The binder covers a largely helical patch on a WXG100 family type VII secretion target from Acrocarpospora, along with the loop that follows one helix. It is an antibody Fv, and its VH and VL chains are each numbered sequentially. Every structure and outcome here is a computed prediction, untested by experiment.

Target: MAETANPMHTALLDLRRRLRAELHVVEQALAKADQDMGGGLVWLGPEARRWRDDLGQRRTQIRRAADRLSIAIEDALAGQPSTVAESMADMYRRQMSGRL

Starting design: VH: DVQLQESGPSLVKPSQTLSLTCSVTGDSKSSDSWSWIRKFPGNRLEYMGFVENSGNAFYNPSLKSRISITRDTSKNQYYLDLNSVTTEDTATYYCANKRLDYWGQGTLVTVSA VL: DIVLTQSPATLSVTPGNSVSLSCRASQSIMIFLHWYQQKSHESPRLLIKYASRLESGIPSRFSGSGSGTDFTLSINSVETEDFGMYFCQQSEGDLPTFGGGTKLEIK

The two are predicted to dock like this:
Amino acid sequence: MAETANPMHTALLDLRRRLRAELHVVEQALAKADQDMGGGLVWLGPEARRWRDDLGQRRTQIRRAADRLSIAIEDALAGQPSTVAESMADMYRRQMSGRL
Amino acid sequence: DVQLQESGPSLVKPSQTLSLTCSVTGDSKSSDSWSWIRKFPGNRLEYMGFVENSGNAFYNPSLKSRISITRDTSKNQYYLDLNSVTTEDTATYYCANKRLDYWGQGTLVTVSA
Amino acid sequence: DIVLTQSPATLSVTPGNSVSLSCRASQSIMIFLHWYQQKSHESPRLLIKYASRLESGIPSRFSGSGSGTDFTLSINSVETEDFGMYFCQQSEGDLPTFGGGTKLEIK
């Protein structure tokens, strides 16, 4: 019996591609914002300093979350073959609730 | 846990085809893709490609005109064929799973007249 | 291809001292950088995956850090069994690539 493309593996690859594209954009934007805040703000009042510190904490939280998600996708991909039997493919499509 | 073992000739003449076999034992069902990597004299590592149990393969573009990676899943064996070898293909050849966390012990192949 | 540049090429150290090995990528590979050890006449052994995750069974004196383009493997209190070659490898691109290696040798 011939095997068919594994819908779960295909979906995980698409998720990885989309995530990497979005993370690249977000990382560039955060690097630009950090450069702007760090480079030109030698003279800071208390409110500007609090904003800079808050931005740094949010940047760290975003990076950590992105790393956890990226690793989770790689672990899930490692658990999925690229092809499966037709019955298994049907099961995965039902689990994902997608119309195909 | 998975064990991989490379086998094949240790000496190949220039212009011939280098053919190696990777035999996989243990929990091979946990992976569906198997890779070949080589290490040149001077410690440079080069990823050569992989084959999925389905037969789909990926090849390093620098080798794609000369390389074929195939499989026989009923024997749990995976094959490397490298055509038209030169002395620059002298290297230690490793097979590994696609994630590169299980490696065979390697086999030195010398290409010499 | 994504080029990984390791430095130094050779690092001599007395056992008990700590060392750091550098790997620099030609473009951002985010956290998709992995470290291997290879001793003479052995196959490569995965030490660290995803820049900083220590592989099961690897001593805690090994650690990794970095993201983007600059990565470091640190060995705290080097032991005699640690001498050998160390390679970085990236998995961000479709073609995995390796660094040129750092030889860790006894001083």
């Amino acid at each position: 019996m011939a095997e068919t493309a594994n819908p779960m593996h295909t979906a995980l690859l698409d998720l990885r591609r989309r995530l990497r594209a979005e993370l690249h954009v977000v990382e560039q934007a955060l690097a630009k914002a950090d450069q702007d805040m760090g480079g030109g703000l030698v003279w800071l009042g208390p409110e500007a300093r609090r904003w800079r510190d808050d931005l740094g904490q949010r940047r760290t939280q975003i990076r950590r979350a992105a790393d956890r998600l990226s690793i989770a996708i790689e672990d899930a991909l490692a658990g999925q073959p690229s092809t499966v039997a037709e019955s298994m493919a049907d099961m995965y499509r039902r689990q994902m609730s997608g119309r195909l | 846990d998975v064990q991989l073992q490379e086998s094949g000739p240790s000496l190949v003449k220039p212009s011939q085809t280098l053919s190696l076999t990777c035999s996989v034992t243990g929990d091979s069902k946990s992976s569906d893709s198997w890779s070949w990597i080589r290490k040149f004299p001077g410690n440079r590592l080069e990823y050569m490609g992989f084959v999925e149990n389905s037969g789909n393969a990926f090849y390093n573009p620098s080798l794609k005109s000369r390389i074929s990676i195939t499989r026989d899943t009923s024997k749990n064996q995976y094959y490397l064929d490298l055509n038209s070898v030169t002395t620059e293909d002298t290297a230690t050849y490793y097979c590994a799973n696609k994630r590169l966390d299980y490696w065979g012990q390697g086999t030195l192949v010398t290409v010499s007249a | 291809d994504i080029v990984l540049t390791q430095s130094p090429a050779t690092l001599s150290v007395t056992p008990g001292n700590s060392v750091s090995l550098s790997c620099r990528a030609s473009q951002s590979i985010m956290i998709f950088l992995h470290w291997y050890q290879q001793k003479s006449h052995e196959s490569p052994r995965l030490l660290i995956k995803y820049a900083s995750r220590l592989e099961s069974g690897i001593p805690s004196r090994f650690s990794g850090s970095g993201s983007g383009t600059d990565f470091t493997l640190s060995i705290n209190s080097v032991e005699t069994e640690d001498f050998g070659m160390y390679f970085c490898q990236q998995s961000e691109g479709d073609l995995p690539t390796f660094g040129g290696g750092t030889k860790l040798e006894i001083k």

At the start, VL Met30, Ile31, Phe32, Tyr50, Arg53 and Glu92 face the target's helices, around Arg20 and the stretch from Asp67 to Asp75. VH Arg99 reaches target Glu74, Asp75 and Ala78, while VH Asp32 and Glu52 meet the loop at Pro81 and Ser82. Residues without a VH or VL label belong to the target. Each variant is built from, and compared with, the parent, the best design so far.

What happens when VH Ser54→Tyr is combined with VL Tyr50→Lys?

Result: The pair is predicted to impair binding. In the parent, VH Ser54 only grazes target Ser82 and Thr83, while VL Tyr50 lies against Ile71 and Glu74. The variant cannot be placed reliably, so its contacts are unknown and the two edits cannot be judged separately.

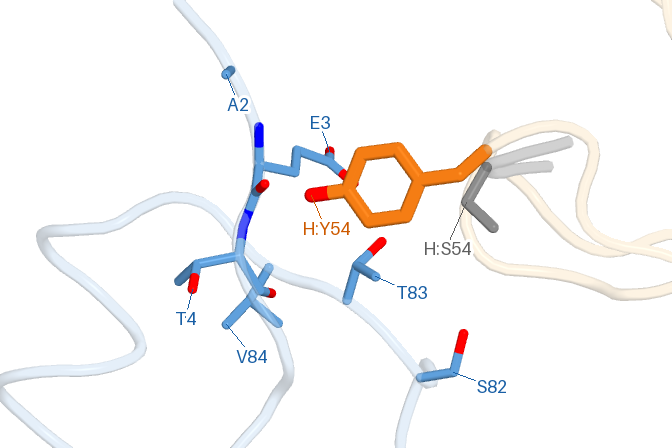
VH Ser54→Tyr near Ser82 and Thr83, overlaid on the parent's pose, with the old side chain gray, the new one orange and target residues blue. The close-ups each come from a single predicted structure, whose polar contacts are dashed; only those that persist from model to model count as bonds in the text.

What does VL Ser91→Thr do?

Result: This edit is predicted to diminish binding. The serine, in CDR-L3, makes only glancing contact with target Arg20, and the threonine variant has no dependable pose. An extra methyl group might crowd the binder's own loops, but the contacts do not explain the loss.

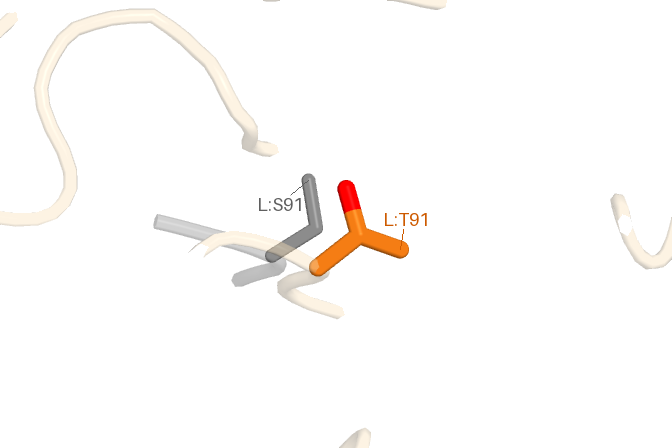
VL Ser91→Thr, with no target residue close enough to be drawn.

How does VL Tyr50→Asn fare?

Result: Asparagine is predicted to impair binding. The parent's CDR-L2 tyrosine spans target Ile71 and Glu74, and without it the binder's position becomes uncertain. A short amide probably cannot replace the ring's broad contact with the helix.

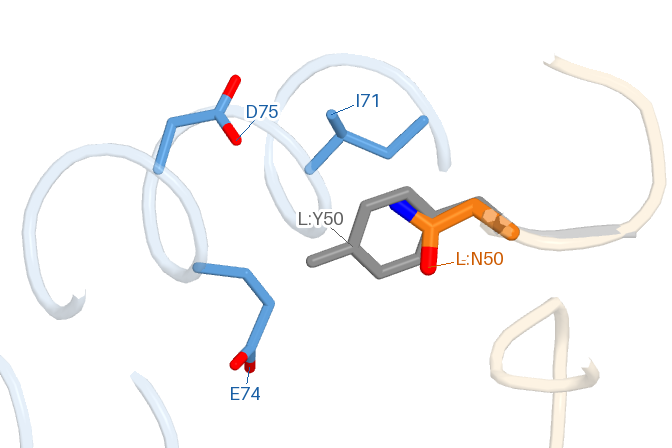
VL Tyr50→Asn overlaid on the parent's pose, beside target Ile71, Glu74 and Asp75.

And VL Ile31→His?

Result: The change is predicted to diminish binding. Isoleucine, in CDR-L1, rests against target Asp67 and Ile71, whereas the histidine variant finds no convincing placement. A branched hydrocarbon may fit beside Ile71 better than a flat, polar ring.

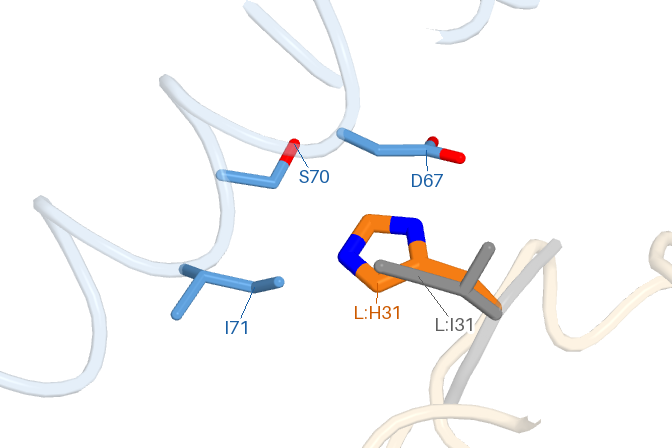
VL Ile31→His with target Asp67, Ser70 and Ile71.

What comes of VH Asp32→Met together with VL Ile31→Asp?

Result: Together they are predicted to impair binding, and no trustworthy pose emerges. VH Asp32 touches target Pro81 in the parent and hydrogen-bonds to the Ser82 backbone, a bond that methionine's side chain is unlikely to replace. The new VL aspartate would trade contact with Ile71 for a negative charge near Asp67. Either edit could be responsible.

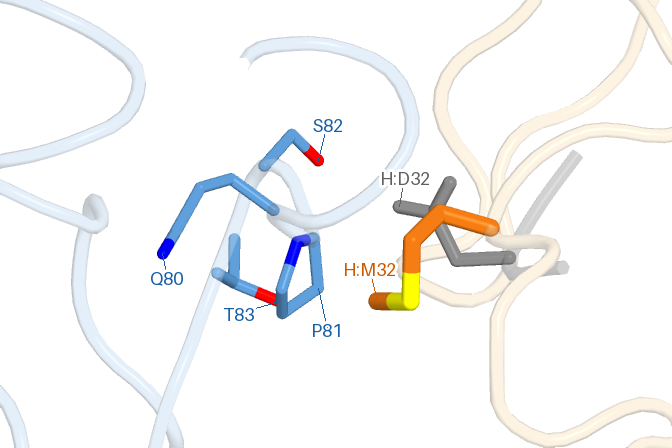
VH Asp32→Met overlaid on the parent's pose, by the target loop from Gln80 to Thr83.

What is the effect of VL Arg53→Asn?

Result: Predicted binding is essentially unchanged, and the parent stays. Arginine leans on target Ile71 and forms a salt bridge with Asp75, while asparagine merely brushes Ile71. VH Asp32 also loses its hydrogen bond to the Ser82 backbone. Neither interaction seems essential, perhaps because water competes well for exposed polar groups.

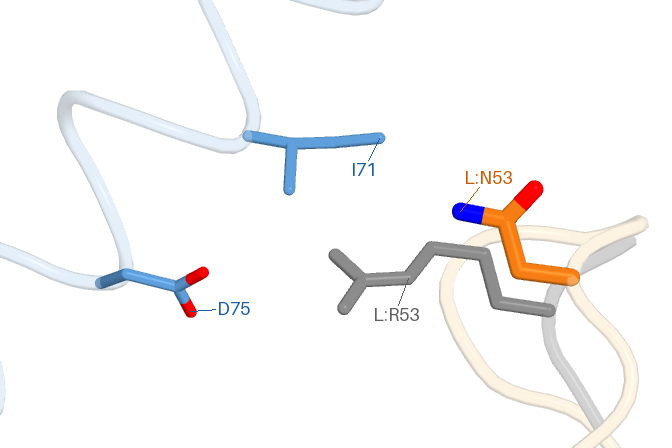
VL Arg53→Asn with target Ile71 and Asp75.

What follows from VL Phe32→Tyr?

Result: The added hydroxyl is predicted to boost binding. Phenylalanine lies against target Arg20, Ser70 and Glu74. Tyrosine keeps the Arg20 and Glu74 contacts and adds a hydrogen bond to Glu74, the likely source of the gain. Nearby, VL Ile31 picks up Ser70 and VL Ser67 hydrogen-bonds to target Asp67.

The gain comes despite losses in VH: Asp32 leaves Pro81, Glu52 loses its hydrogen bond to Ser82, and Arg99 its salt bridge with Asp75. This variant becomes the parent.

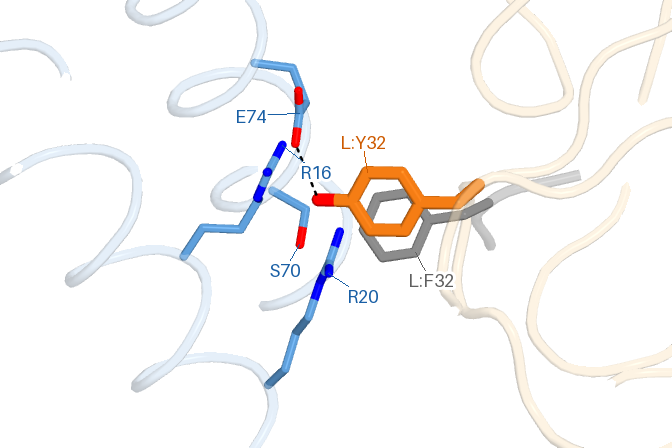
VL Phe32→Tyr among target Arg16, Arg20, Ser70 and Glu74.

How does this parent respond to VL Tyr50→Arg?

Result: Arginine is predicted to impair binding severely. VL Tyr50 now both touches target Glu74 and hydrogen-bonds to it. Arginine could in principle pair with that acid, yet the variant has no reliable pose, suggesting that opposite charge is no substitute for the ring.

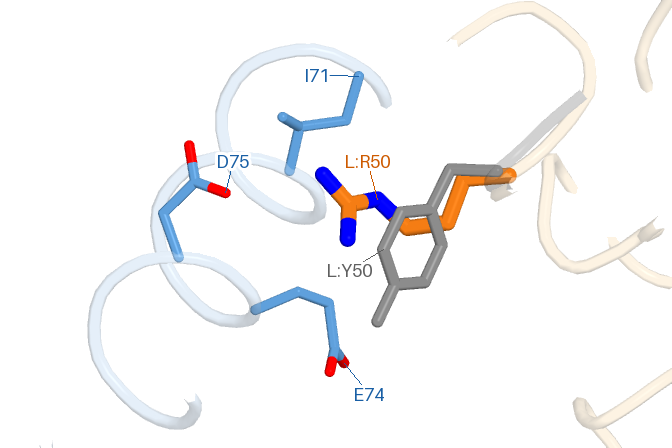
VL Tyr50→Arg overlaid on the parent's pose, facing target Ile71, Glu74 and Asp75.

What if VL Ile31→Met accompanies VL Tyr50→Arg?

Result: This combination is predicted to diminish binding greatly. It replaces the isoleucine that touches target Asp67, Ser70 and Ile71 as well as the tyrosine bonded to Glu74, and the new contacts cannot be established. Since the arginine edit causes a large loss alone, methionine's own effect remains unknown.

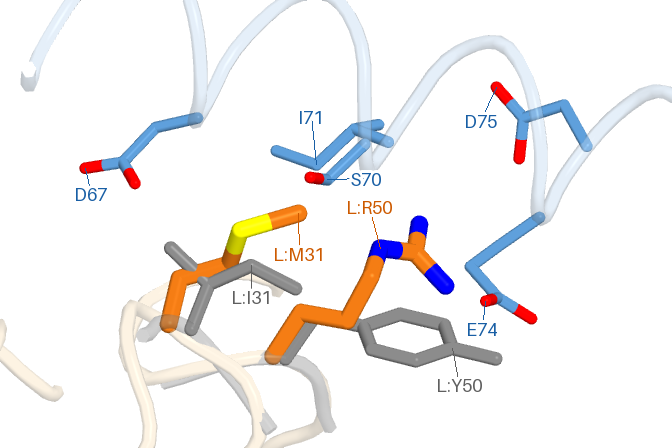
VL Ile31→Met and Tyr50→Arg overlaid on the parent's pose, along target Asp67, Ser70, Ile71, Glu74 and Asp75.

Where does VL Tyr32→Gln lead?

Result: Glutamine is predicted to impair binding sharply, leaving the pose unresolved. It can donate hydrogen bonds, as tyrosine does to target Glu74, but it has no ring to set against Arg20 and Glu74. Hydrogen-bonding ability alone appears insufficient here.

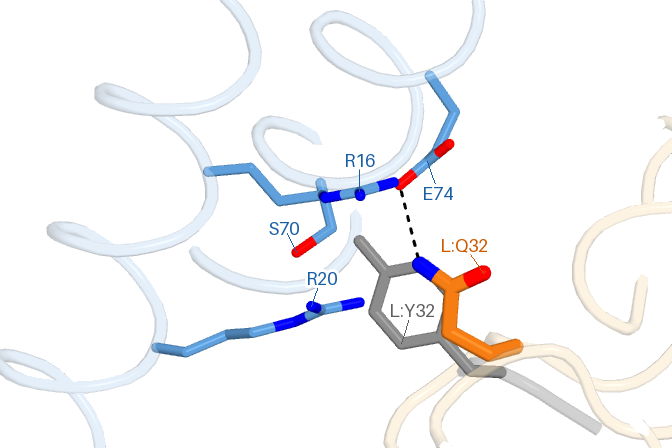
VL Tyr32→Gln with target Arg16, Arg20, Ser70 and Glu74.

What about VL Tyr32→Arg?

Result: This edit, too, is predicted to diminish binding heavily. The tyrosine's contacts with target Arg20 and Glu74 give way to an uncertain placement. Arginine might attract Glu74, but it removes the ring and would bring positive charge close to Arg20.

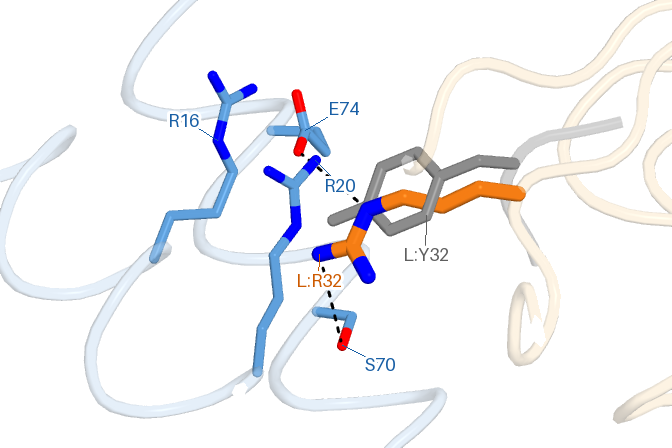
VL Tyr32→Arg near target Arg16, Arg20, Ser70 and Glu74.

What does VL Tyr50→Lys do on its own?

Result: Lysine is predicted to impair binding markedly. The tyrosine that touches and hydrogen-bonds to target Glu74 is gone, and no credible pose is found. With asparagine and arginine also losing ground here, the common factor seems to be the missing aromatic ring.

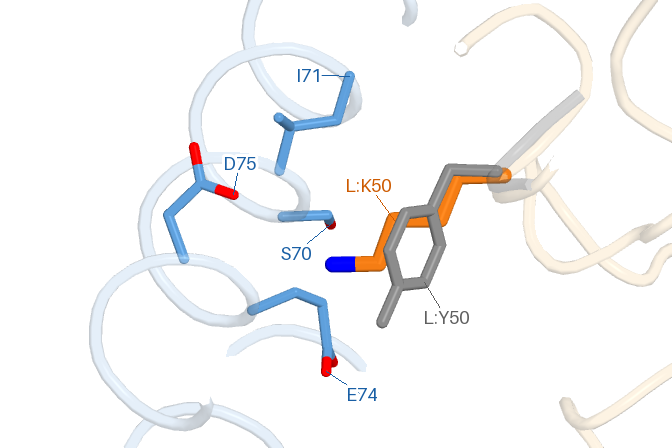
VL Tyr50→Lys overlaid on the parent's pose, with target Ser70, Ile71, Glu74 and Asp75.

How do VH Asp32→Val and VL Arg53→Tyr perform together?

Result: The two are predicted to improve binding, and the binder shifts on the target. VH Asp32 hydrogen-bonds to the backbone and side chain of Ser82 in the parent, whereas valine only skims Ala78 through Pro81. VH Glu52 takes over, touching Ser82 and making both kinds of hydrogen bond. At VL position 53, the salt bridge with Asp75 gives way to a tyrosine lying against Ile71.

Meanwhile VL Met30 loses contact with target Leu23, VL Ile31 with Ser70, and VL Ser67 no longer bonds to Asp67. Covering the hydrophobic Ile71 and regripping Ser82 are both plausible benefits, but neither edit is tested alone. Both pass into the new parent.

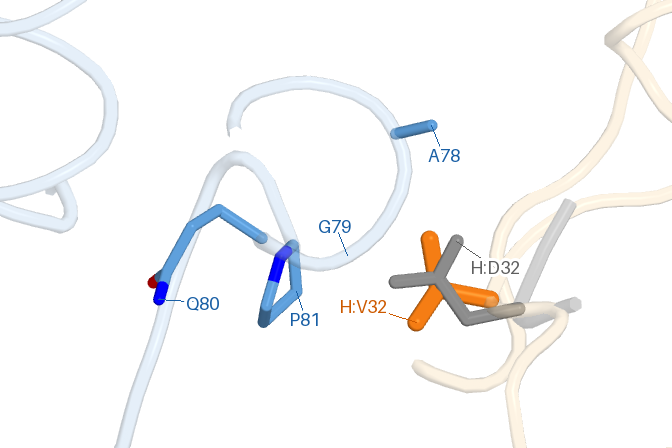
VH Asp32→Val beside target Ala78, Gly79, Gln80 and Pro81, with the earlier binder overlaid on the new pose.

What changes with VL Glu92→Tyr?

Result: Tyrosine is predicted to boost binding. The CDR-L3 glutamate forms a salt bridge with target Arg20. Its replacement lies against that arginine and hydrogen-bonds to it through the backbone. An aromatic face suits arginine's long chain and flat charged group, and this contact may be worth more than an exposed ion pair. The edit is carried forward into the parent.

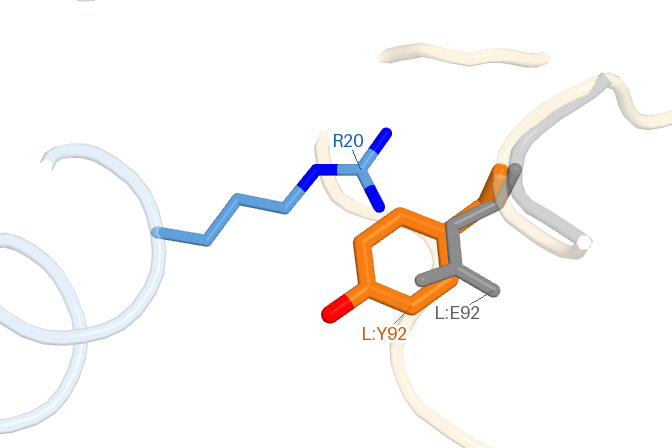
VL Glu92→Tyr with target Arg20.

How does VH Ser54→Gly compare with the parent?

Result: The edit is predicted to leave binding about the same, so it is not kept. The CDR-H2 serine is only just in touch with target Glu3 and Thr83, and glycine makes no lasting contact, though VH Glu52 gains one with Pro81. This side chain apparently contributes little.

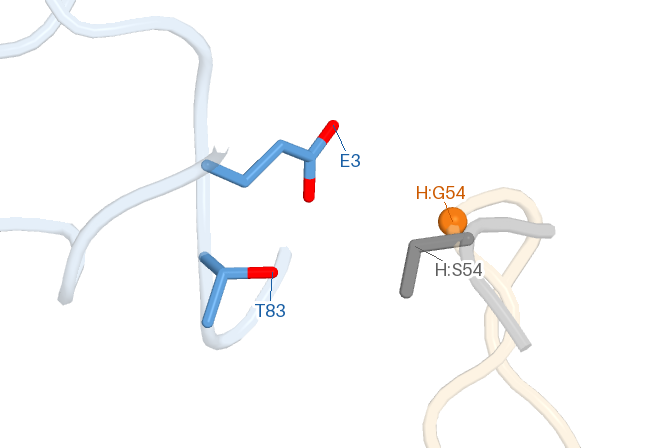
VH Ser54→Gly with target Glu3 and Thr83.

What happens with VH Asn56→Asp plus VL Tyr32→Arg?

Result: The pair is predicted to impair binding substantially, and the variant cannot be positioned with confidence. In the parent, VH Asn56 hydrogen-bonds to target Ser82 and Thr83, and VL Tyr32 sits against Arg20 and Glu74. Aspartate lacks asparagine's donor group, but the arginine edit alone was very costly in an earlier parent and could account for the whole loss.

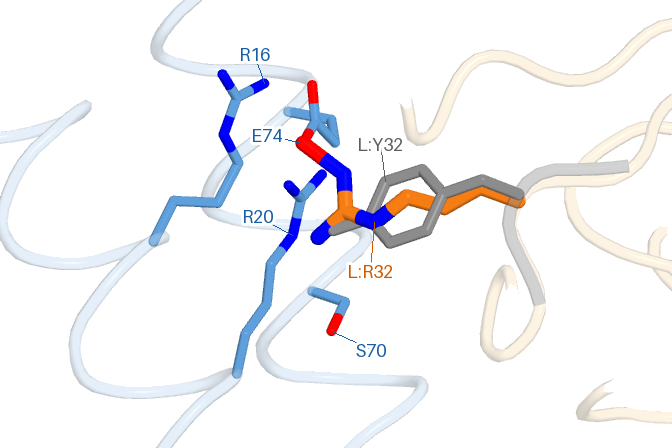
VL Tyr32→Arg with target Arg16, Arg20, Ser70 and Glu74.

What is the outcome of VL Tyr32→Asp?

Result: Aspartate is predicted to diminish binding, though the complex keeps a defined pose. It forms a salt bridge with target Arg20, but gives up the ring contacts and the hydrogen bond to Glu74, and puts a like charge near that glutamate. New contacts of VH Val32 with Gly79 and VH Glu52 with Pro81 do not make up the difference. Between two opposite charges, a neutral ring seems the better fit.

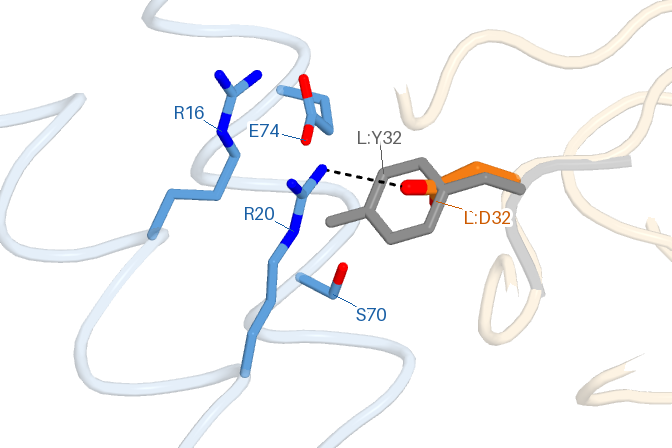
VL Tyr32→Asp among target Arg16, Arg20, Ser70 and Glu74.

What does VH Val32→Asn do?

Result: Predicted binding hardly moves, and the parent is retained. Valine lightly touches target Ala78, Gly79 and Gln80, and asparagine is just as loosely associated with Ala78, Gln80 and Pro81. In this pose, the CDR-H1 position seems to accept either a polar or a nonpolar side chain of modest size.

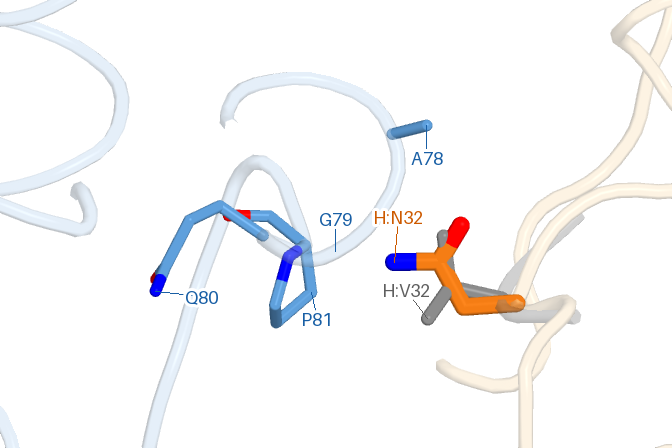
VH Val32→Asn beside target Ala78, Gly79, Gln80 and Pro81.

The best design overall carries VH Asp32→Val with VL Phe32→Tyr, Arg53→Tyr and Glu92→Tyr. It is predicted to bind far better than the starting design, although confidence in its modelled interface is only moderate.

Final design: VH: DVQLQESGPSLVKPSQTLSLTCSVTGDSKSSVSWSWIRKFPGNRLEYMGFVENSGNAFYNPSLKSRISITRDTSKNQYYLDLNSVTTEDTATYYCANKRLDYWGQGTLVTVSA VL: DIVLTQSPATLSVTPGNSVSLSCRASQSIMIYLHWYQQKSHESPRLLIKYASYLESGIPSRFSGSGSGTDFTLSINSVETEDFGMYFCQQSYGDLPTFGGGTKLEIK

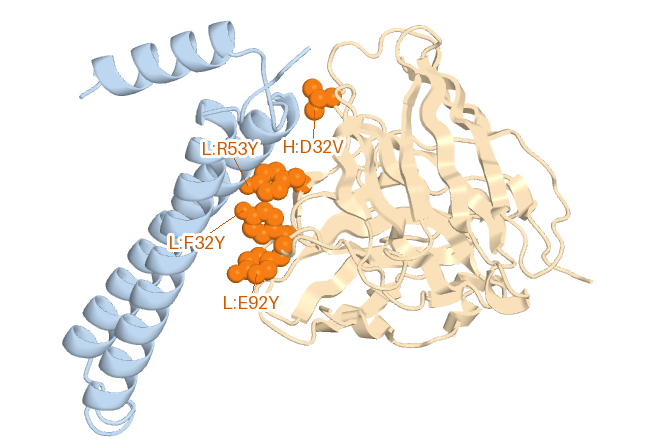
The whole final complex, with the target pale blue, the binder pale orange and the side chains that differ from the start as orange spheres.

For this target, the predictions favor aromatic side chains laid over the helices, especially at Arg20, Ile71 and Glu74. The clearest preferences are tyrosine at VL 32, touching Arg20 and hydrogen-bonding to Glu74, and at VL 50, covering Ile71 and Glu74. Tyrosine is also preferred to glutamate at VL 92, against Arg20, which VL Met30 touches too. VL Tyr53 adds cover for Ile71, though its benefit is seen only together with VH Val32. Isoleucine is worth keeping at VL 31, beside Asp67 and Ile71.

The VH contribution is mostly polar: Glu52 and Asn56 hydrogen-bond to the loop at Ser82 and Thr83, and Arg99 pairs with Asp75 and touches Ala78. None of these three is edited alone, so their importance is inferred from contacts. VH 32 tolerates valine or asparagine, and VH 54 serine or glycine.

The predictions argue against histidine at VL 31, threonine at VL 91 and, above all, trading the rings at VL 32 and 50 for charged or amide side chains, even when a neighboring target charge seems to invite a salt bridge.